# Edits to a minibinder against a bacterial YEATS domain-containing protein

Target, a bacterial YEATS domain-containing protein: MPTKDSRYKIDQGYEYQGDDWWEWWIWIEADKEDLDIVDHVIYTLHPTFYEPVQTVKDREEKFKLLTEGWGTFTIHAKIVLQDSTEIPLKHKLHLAYPDGSENTE

Starting binder: SNHFSLSFREGIELFERLAAENPEFGRLVEKYPKERKVIFQIFVQILRKNETKDLSKDIVREIIEEIKKVLQ

In silico complex, binder last:
């Protein structure tokens, strides 16, 4: 069983664009002190993305990744702390249509 | 903080312009109608990687070659 690290979680937002297409974003939600010791985050997206492995270093934006697409999947993240400790997370991407129904693809 | 942006509407307009003006890209889009969203995602992701809305010959070549790699 994976060990939960309660300091960090992946959070998300999205905006439906029409034509079964979403702009969406993810970031790391944590207390300031816990974000301050993160060196970078490595996100792994679905293999259909052009460059599915993304390294994000922008602490000011809470390591935000902004992208787009049409399908849902489990996002994997590796939080790499300044002491080189690696903390794995995962997040099931949620996208909804304006009527509130969920995209399950 | 992020200075480059590409809206969905801008992406669609650029995509449709390239399909109309570049015969090689247009044929790829026509050949793979069920994979149109895959093609569009490749298109916008390469524009974002290069932080450009200009469809220069080099950018268009990169887009076409990636589509061929993925779909052919």
């Amino acid at each position: 069983m994976p060990t939960k690290d309660s300091r960090y979680k992946i959070d998300q937002g999205y905006e439906y664009q029409g034509d079964d297409w979403w702009e969406w974003w993810i970031w790391i939600e944590a207390d300031k002190e816990d974000l301050d010791i993160v060196d970078h985050v490595i996100y792994t997206l679905h293999p259909t993305f052009y460059e599915p492995v993304q390294t994000v270093k922008d602490r000011e934006e809470k390591f935000k990744l902004l992208t787009e697409g049409w399908g849902t999947f489990t996002i994997h993240a590796k939080i790499v702390l300044q002491d080189s400790t690696e903390i794995p997370l995962k997040h099931k991407l949620h996208l909804a249509y304006p009527d509130g129904s969920e995209n399950t693809e | 903080s992020n200075h480059f942006s590409l809206s969905f509407r801008e992406g669609i307009e650029l995509f449709e312009r390239l399909a109309a003006e570049n015969p090689e890209f247009g044929r790829l889009v026509e050949k793979y109608p069920k994979e149109r969203k895959v093609i569009f995602q490749i298109f916008v992701q390469i524009l974002r990687k290069n932080e450009t809305k200009d469809l220069s010959k080099d950018i268009v070549r990169e887009i076409i070659e990636e589509i061929k790699k993925v779909l052919q």

All structures and outcomes here are model predictions, not experimental results.

## 1. F8→T/K37→V/E66→H

Carrying F8→T/K37→V/E66→H, the binder was predicted to bind far more weakly than the baseline, the starting design. F8 had rested against target Q17 and W21, K37 had hydrogen-bonded to the target's D19 backbone, and E66 had lain against target Y50. No reliable placement emerged, but threonine plausibly covered less of the tryptophan, and valine's side chain cannot donate a hydrogen bond.

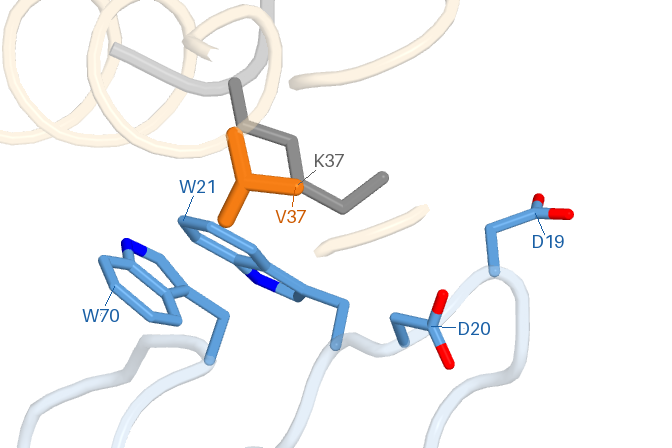
K37→V near target D19, D20, W21 and W70, with the old side chain gray, the new one orange and target residues blue. In every panel, a dashed line is a polar contact in that particular model; the text counts only contacts that most of the models share.

## 2. F8→D/K37→R/E66→R

Introduced into this binder, F8→D/K37→R/E66→R was a large predicted setback. The mutant's position on the target was uncertain. Arginine preserved the charge at 37, but aspartate at 8 may have been a poor neighbor for the target's aromatic W21 and acidic D19.

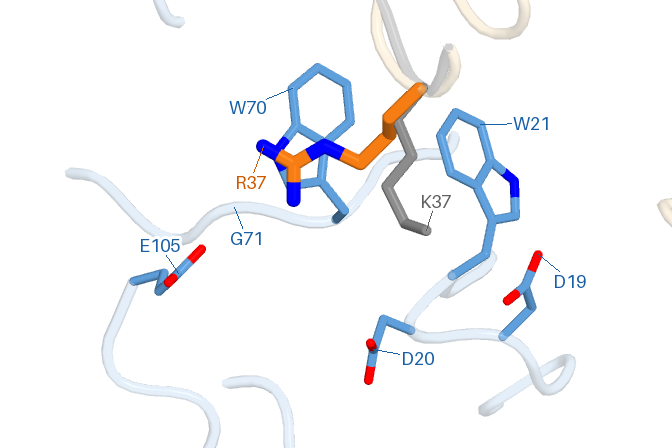
K37→R laid onto the baseline pose, near target D19, D20, W21 and W70.

## 3. I46→V/V60→T

Predicted binding strength for I46→V/V60→T was lower than the baseline's, with no dependable bound structure. I46, on helix 3, had touched target Y50, while V60, on helix 4, had no lasting target contact. Either the shorter side chain at 46 or the added polarity at 60 could have contributed.

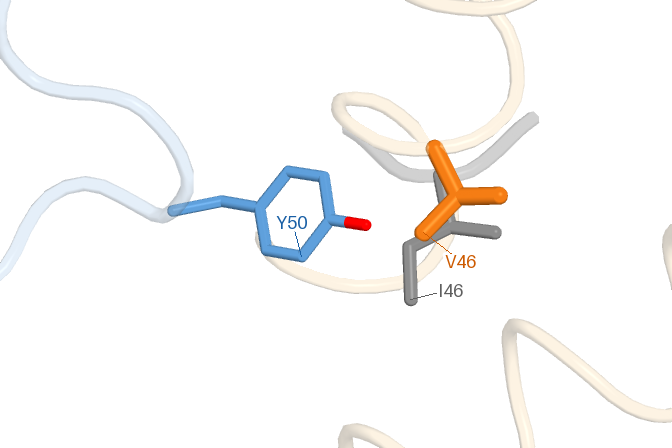
I46→V beside target Y50.

## 4. F8→Y/V38→P/F40→M

With F8→Y/V38→P/F40→M, the binder was impaired in predicted binding and could not be placed reliably. V38 had met target W70, and both phenylalanines had met target W21. Proline may have distorted helix 3, and methionine offered no ring to the tryptophan.

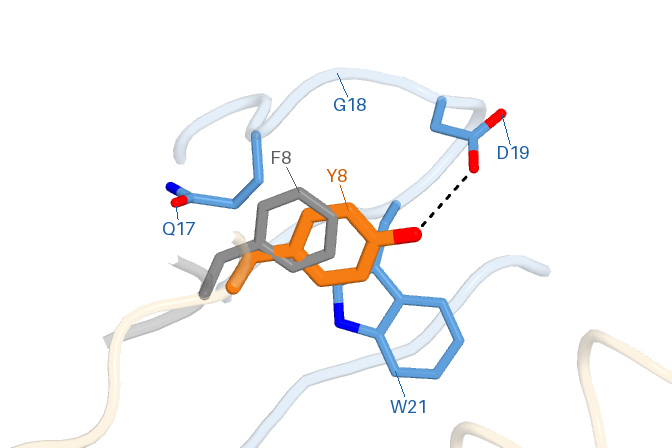
F8→Y near target Q17, D19 and W21.

## 5. S5→R/Q41→H/V70→I

S5→R/Q41→H/V70→I was a large predicted improvement and became the baseline. In the binder's N-terminal loop, S5 had made no persistent contact, whereas R5 formed a salt bridge with target E23 and leaned on target L66. H41 kept glutamine's contacts with target W21, F49 and W70 and its hydrogen bond to the target's E68 backbone. I70 stayed off the interface. The new charge pair was the likeliest explanation, though it was not isolated.

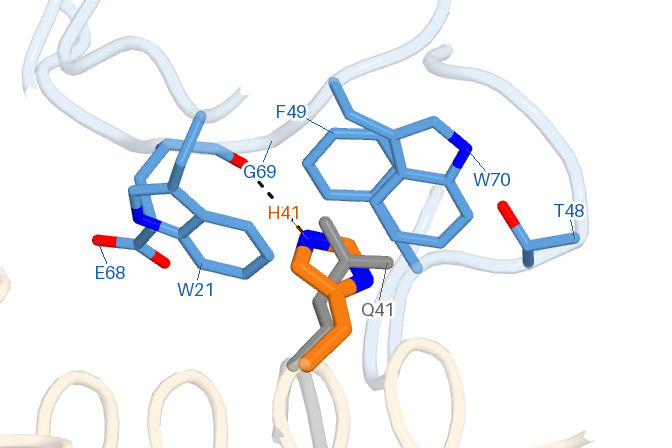
Q41→H among target W21, F49, E68 and W70.

## 6. F8→L/E13→A/A19→V

Computed binding strength for F8→L/E13→A/A19→V was about level with the baseline, which was kept. L8 retained phenylalanine's contacts with target Q17 and W21 and added a backbone hydrogen bond to that glutamine, but lost touch with target D19. Binder positions 13 and 19 remained off the interface. An aromatic ring at 8 therefore appeared dispensable.

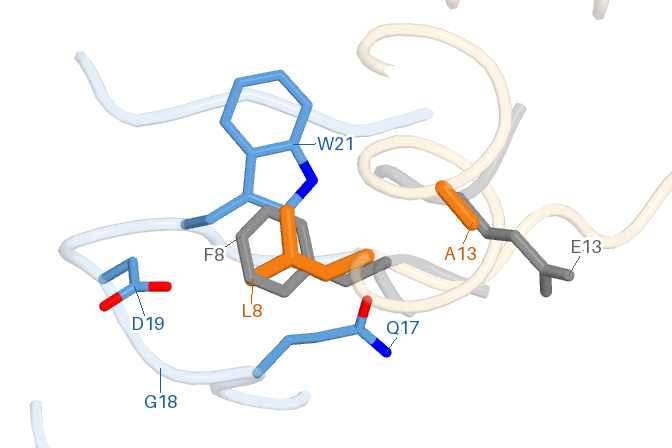
F8→L/E13→A, with target Q17, D19 and W21.

## 7. R36→Y/F43→L/K69→R

Carrying R36→Y/F43→L/K69→R, the binder was essentially unchanged in predicted binding, and the edits were dropped. None of the original residues had engaged the target steadily, and of the replacements only Y36 grazed it, at D19. Binder V44 lost contact with target W21, at no evident net cost.

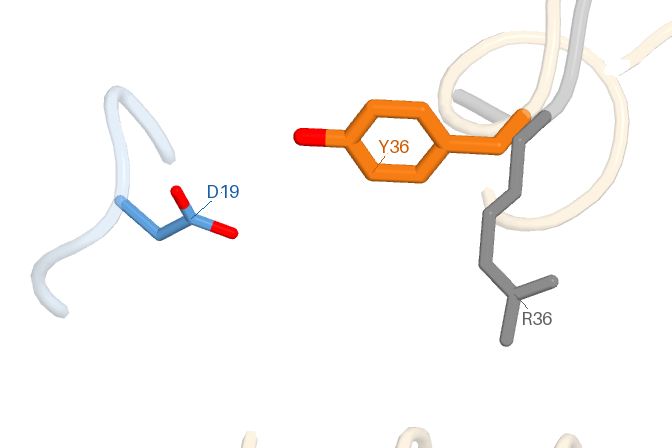
R36→Y beside target D19.

## 8. F8→L/K69→R

Introduced together, F8→L/K69→R improved predicted binding and set a new baseline. L8 again formed the backbone hydrogen bond to target Q17, this time also keeping contact with target D19 and W21. R69 had no stable target partner, while binder R48 picked up target L66. Both edits had appeared in neutral mutants, so their earlier companions may have masked a benefit, or the pair may have worked jointly.

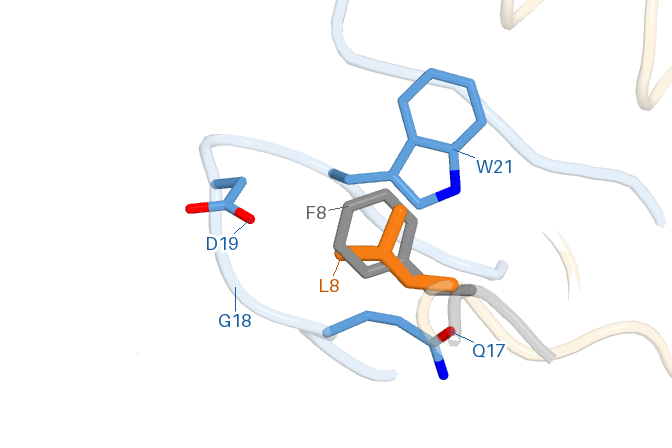
F8→L against target Q17, D19 and W21.

## 9. L8→R/F40→G/K49→L

Modelled binding strength for L8→R/F40→G/K49→L fell far below the baseline, and no trustworthy complex resulted. The edits put a charge where L8 had met target W21, deleted F40's ring from the same tryptophan, and removed K49's salt bridge to target E51. Glycine may also have loosened helix 3.

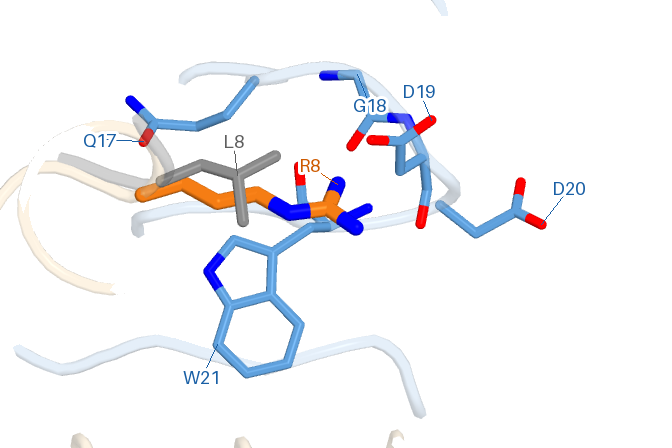
L8→R laid onto the baseline pose, near target Q17, D19 and W21.

## 10. L8→F/H41→Q/E62→I

With L8→F/H41→Q/E62→I, the binder was predicted to bind less well than the baseline. F8 lacked leucine's backbone hydrogen bond to target Q17, while Q41 reproduced histidine's contacts. On helix 4, E62 had hydrogen-bonded to target Y50, which I62 only brushed. The lost hydrogen bonds offered a plausible explanation.

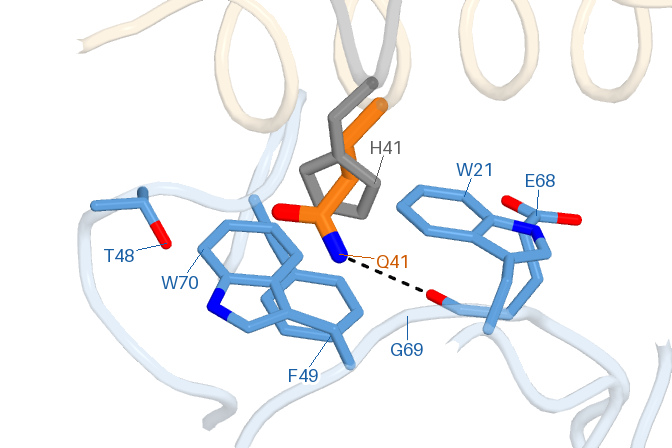
H41→Q among target W21, F49, E68 and W70.

## 11. L8→R/V38→L/Q45→W

L8→R/V38→L/Q45→W was a large setback for predicted binding, leaving the binder's placement unresolved. Q45, on helix 3, had hydrogen-bonded to target T67 and E68 while lying against target F49 and Y50. Tryptophan was probably too bulky to take over that role, although the charge at 8 or the larger side chain near target W70 at 38 could also have hurt.

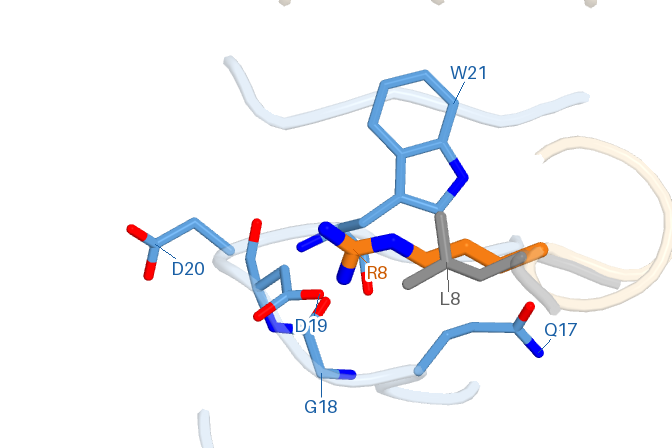
L8→R overlaid on the baseline pose, with target Q17, D19 and W21.

## 12. N2→M/K37→L/R48→L

Expected binding strength for N2→M/K37→L/R48→L was far lower than the baseline's, with no credible bound arrangement. N2 had only skimmed the target, but K37 had hydrogen-bonded to the backbone of target D19 and D20. R48 had bonded to the target's L66 backbone and paired with target E68. Leucines could supply none of these polar interactions, and the lost positive charge probably mattered on so acidic a surface.

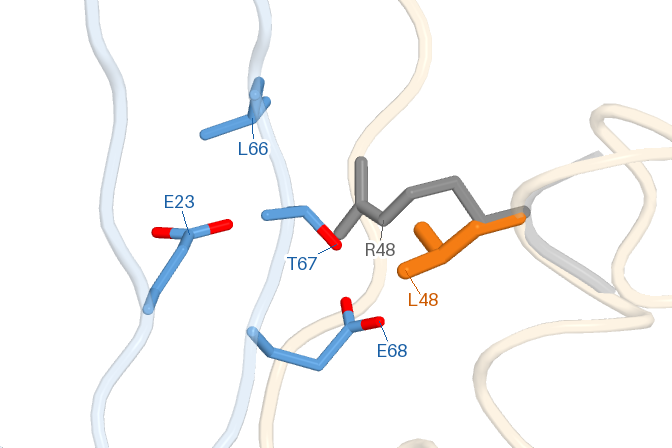
R48→L laid onto the baseline pose, near target E23, L66, T67 and E68.

## 13. V38→L/F40→H/E62→L

Carrying V38→L/F40→H/E62→L, the binder was severely impaired in predicted binding and had no well-defined position. Histidine made a more polar partner for target W21 than F40, and leucine could not replace E62's hydrogen bond to target Y50. V38→L may also have crowded target W70, but the effects could not be separated.

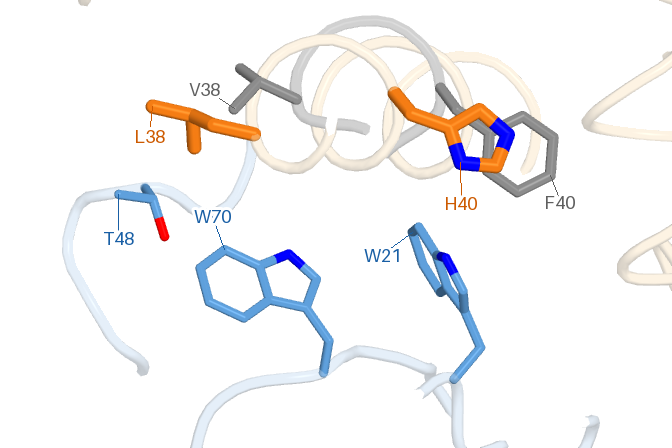
V38→L/F40→H near target W21, T48 and W70.

## 14. R5→S/L8→F/H41→Q

Introduced into the baseline, R5→S/L8→F/H41→Q was a major predicted setback. R5 had by then been forming salt bridges with target E15 and E23, and serine reached neither. F8 again lacked the bond to target Q17, and Q41 kept histidine's contacts. Mutant 10 shared those two edits and lost less, which pointed to R5 as important, although that mutant also carried E62→I.

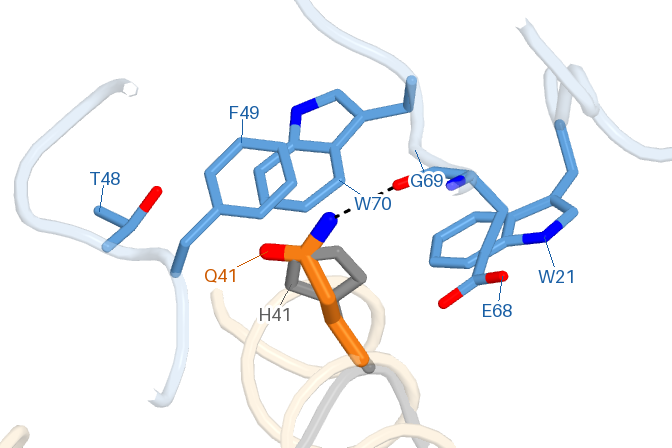
H41→Q with target W21, F49, E68 and W70.

## 15. I42→T/I46→V/E66→G

Predicted binding strength for I42→T/I46→V/E66→G was higher, making it the baseline. V46 kept isoleucine's contact with target Y50, G66 barely reached that tyrosine, and T42 newly grazed it. Binder R69 now hydrogen-bonded to the target's Y50 backbone, perhaps because the smaller side chains made room. Binder N2 also gained hydrogen bonds to target E61 and the L66 backbone. I46→V had featured in the weaker mutant 3, so it was evidently tolerable in the right context.

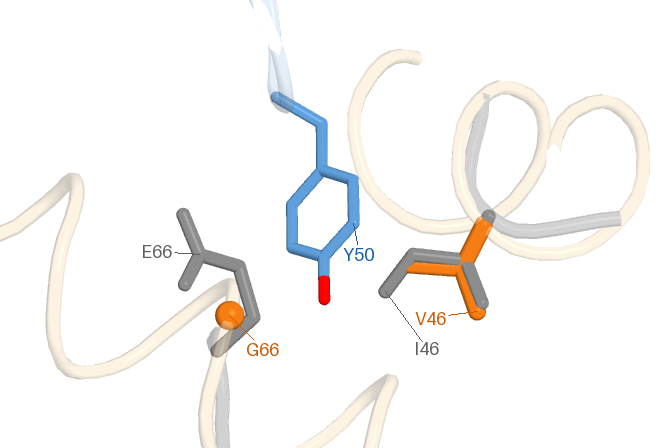
I46→V/E66→G around target Y50.

## 16. K37→S/V44→H/R69→V

With K37→S/V44→H/R69→V, the binder was predicted to bind far more weakly than the baseline. S37 lost lysine's hydrogen bond to the target's D19 backbone and its contact with target W21, and scarcely reached target W70. V69 let go of target Y50. H44 gained a hydrogen bond to target E68 and contact with target W21, which apparently did not compensate for losing the long, basic side chains.

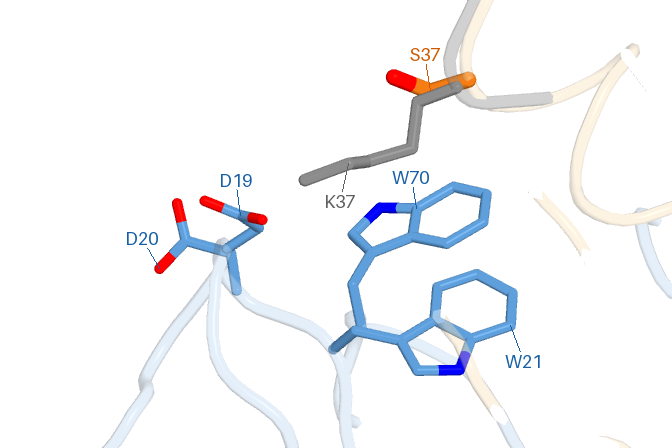
K37→S near target D19, D20, W21 and W70.

## 17. I12→K/H41→Q/E65→D

I12→K/H41→Q/E65→D was a roughly neutral change for predicted binding and was not retained. On helix 1, K12 formed a salt bridge with target D19, which isoleucine had only grazed, but binder L8 lost its backbone hydrogen bond to target Q17. Those changes may have cancelled out. Q41 again matched histidine's contacts, and D65 stayed off the interface.

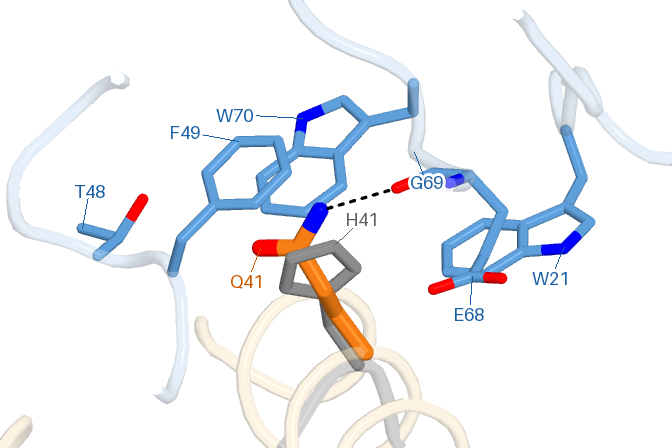
H41→Q beside target W21, F49, E68 and W70.

## What the target wants from a binder

The best design was mutant 15, with a confidently modelled interface and far stronger predicted binding than the start. It carried S5→R/F8→L/Q41→H/I42→T/I46→V/E66→G/K69→R/V70→I.

Final binder: SNHFRLSLREGIELFERLAAENPEFGRLVEKYPKERKVIFHTFVQVLRKNETKDLSKDIVREIIEGIKRILQ

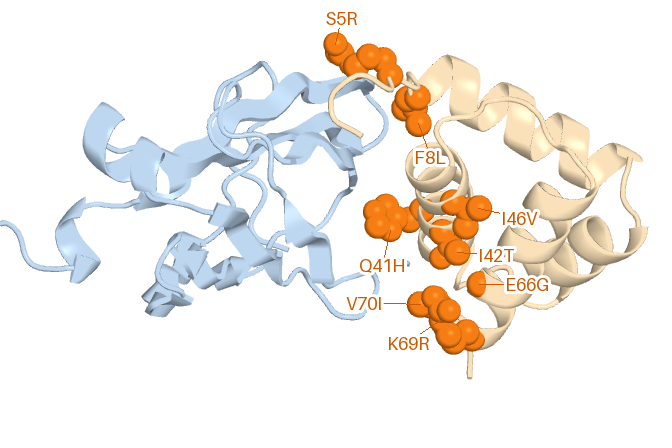
The final complex, with the target pale blue, the binder pale orange and side chains that differ from the start as orange spheres.

No edit was tested alone, so these preferences are inferences. The predictions favored an interface carried by helix 3. Near target W21 and W70, they favored nonpolar L8, V38 and F40, with histidine or glutamine at 41 bonding to the target's E68 backbone. Around these, they favored long, basic side chains: R5 for target E15 and E23, K37 for the D19 backbone, R48 for E68, K49 for E51 and R69 for the Y50 backbone. Polar N2, Q45 and E62 supplied further hydrogen bonds, and compact residues at 42, 46 and 66 suited the space around target Y50.

The predictions disfavored mutants with polar or charged residues at 8, any tested replacement of K37, V38 or F40, tryptophan at 45, or aliphatic residues in place of R48, K49, E62 or R69.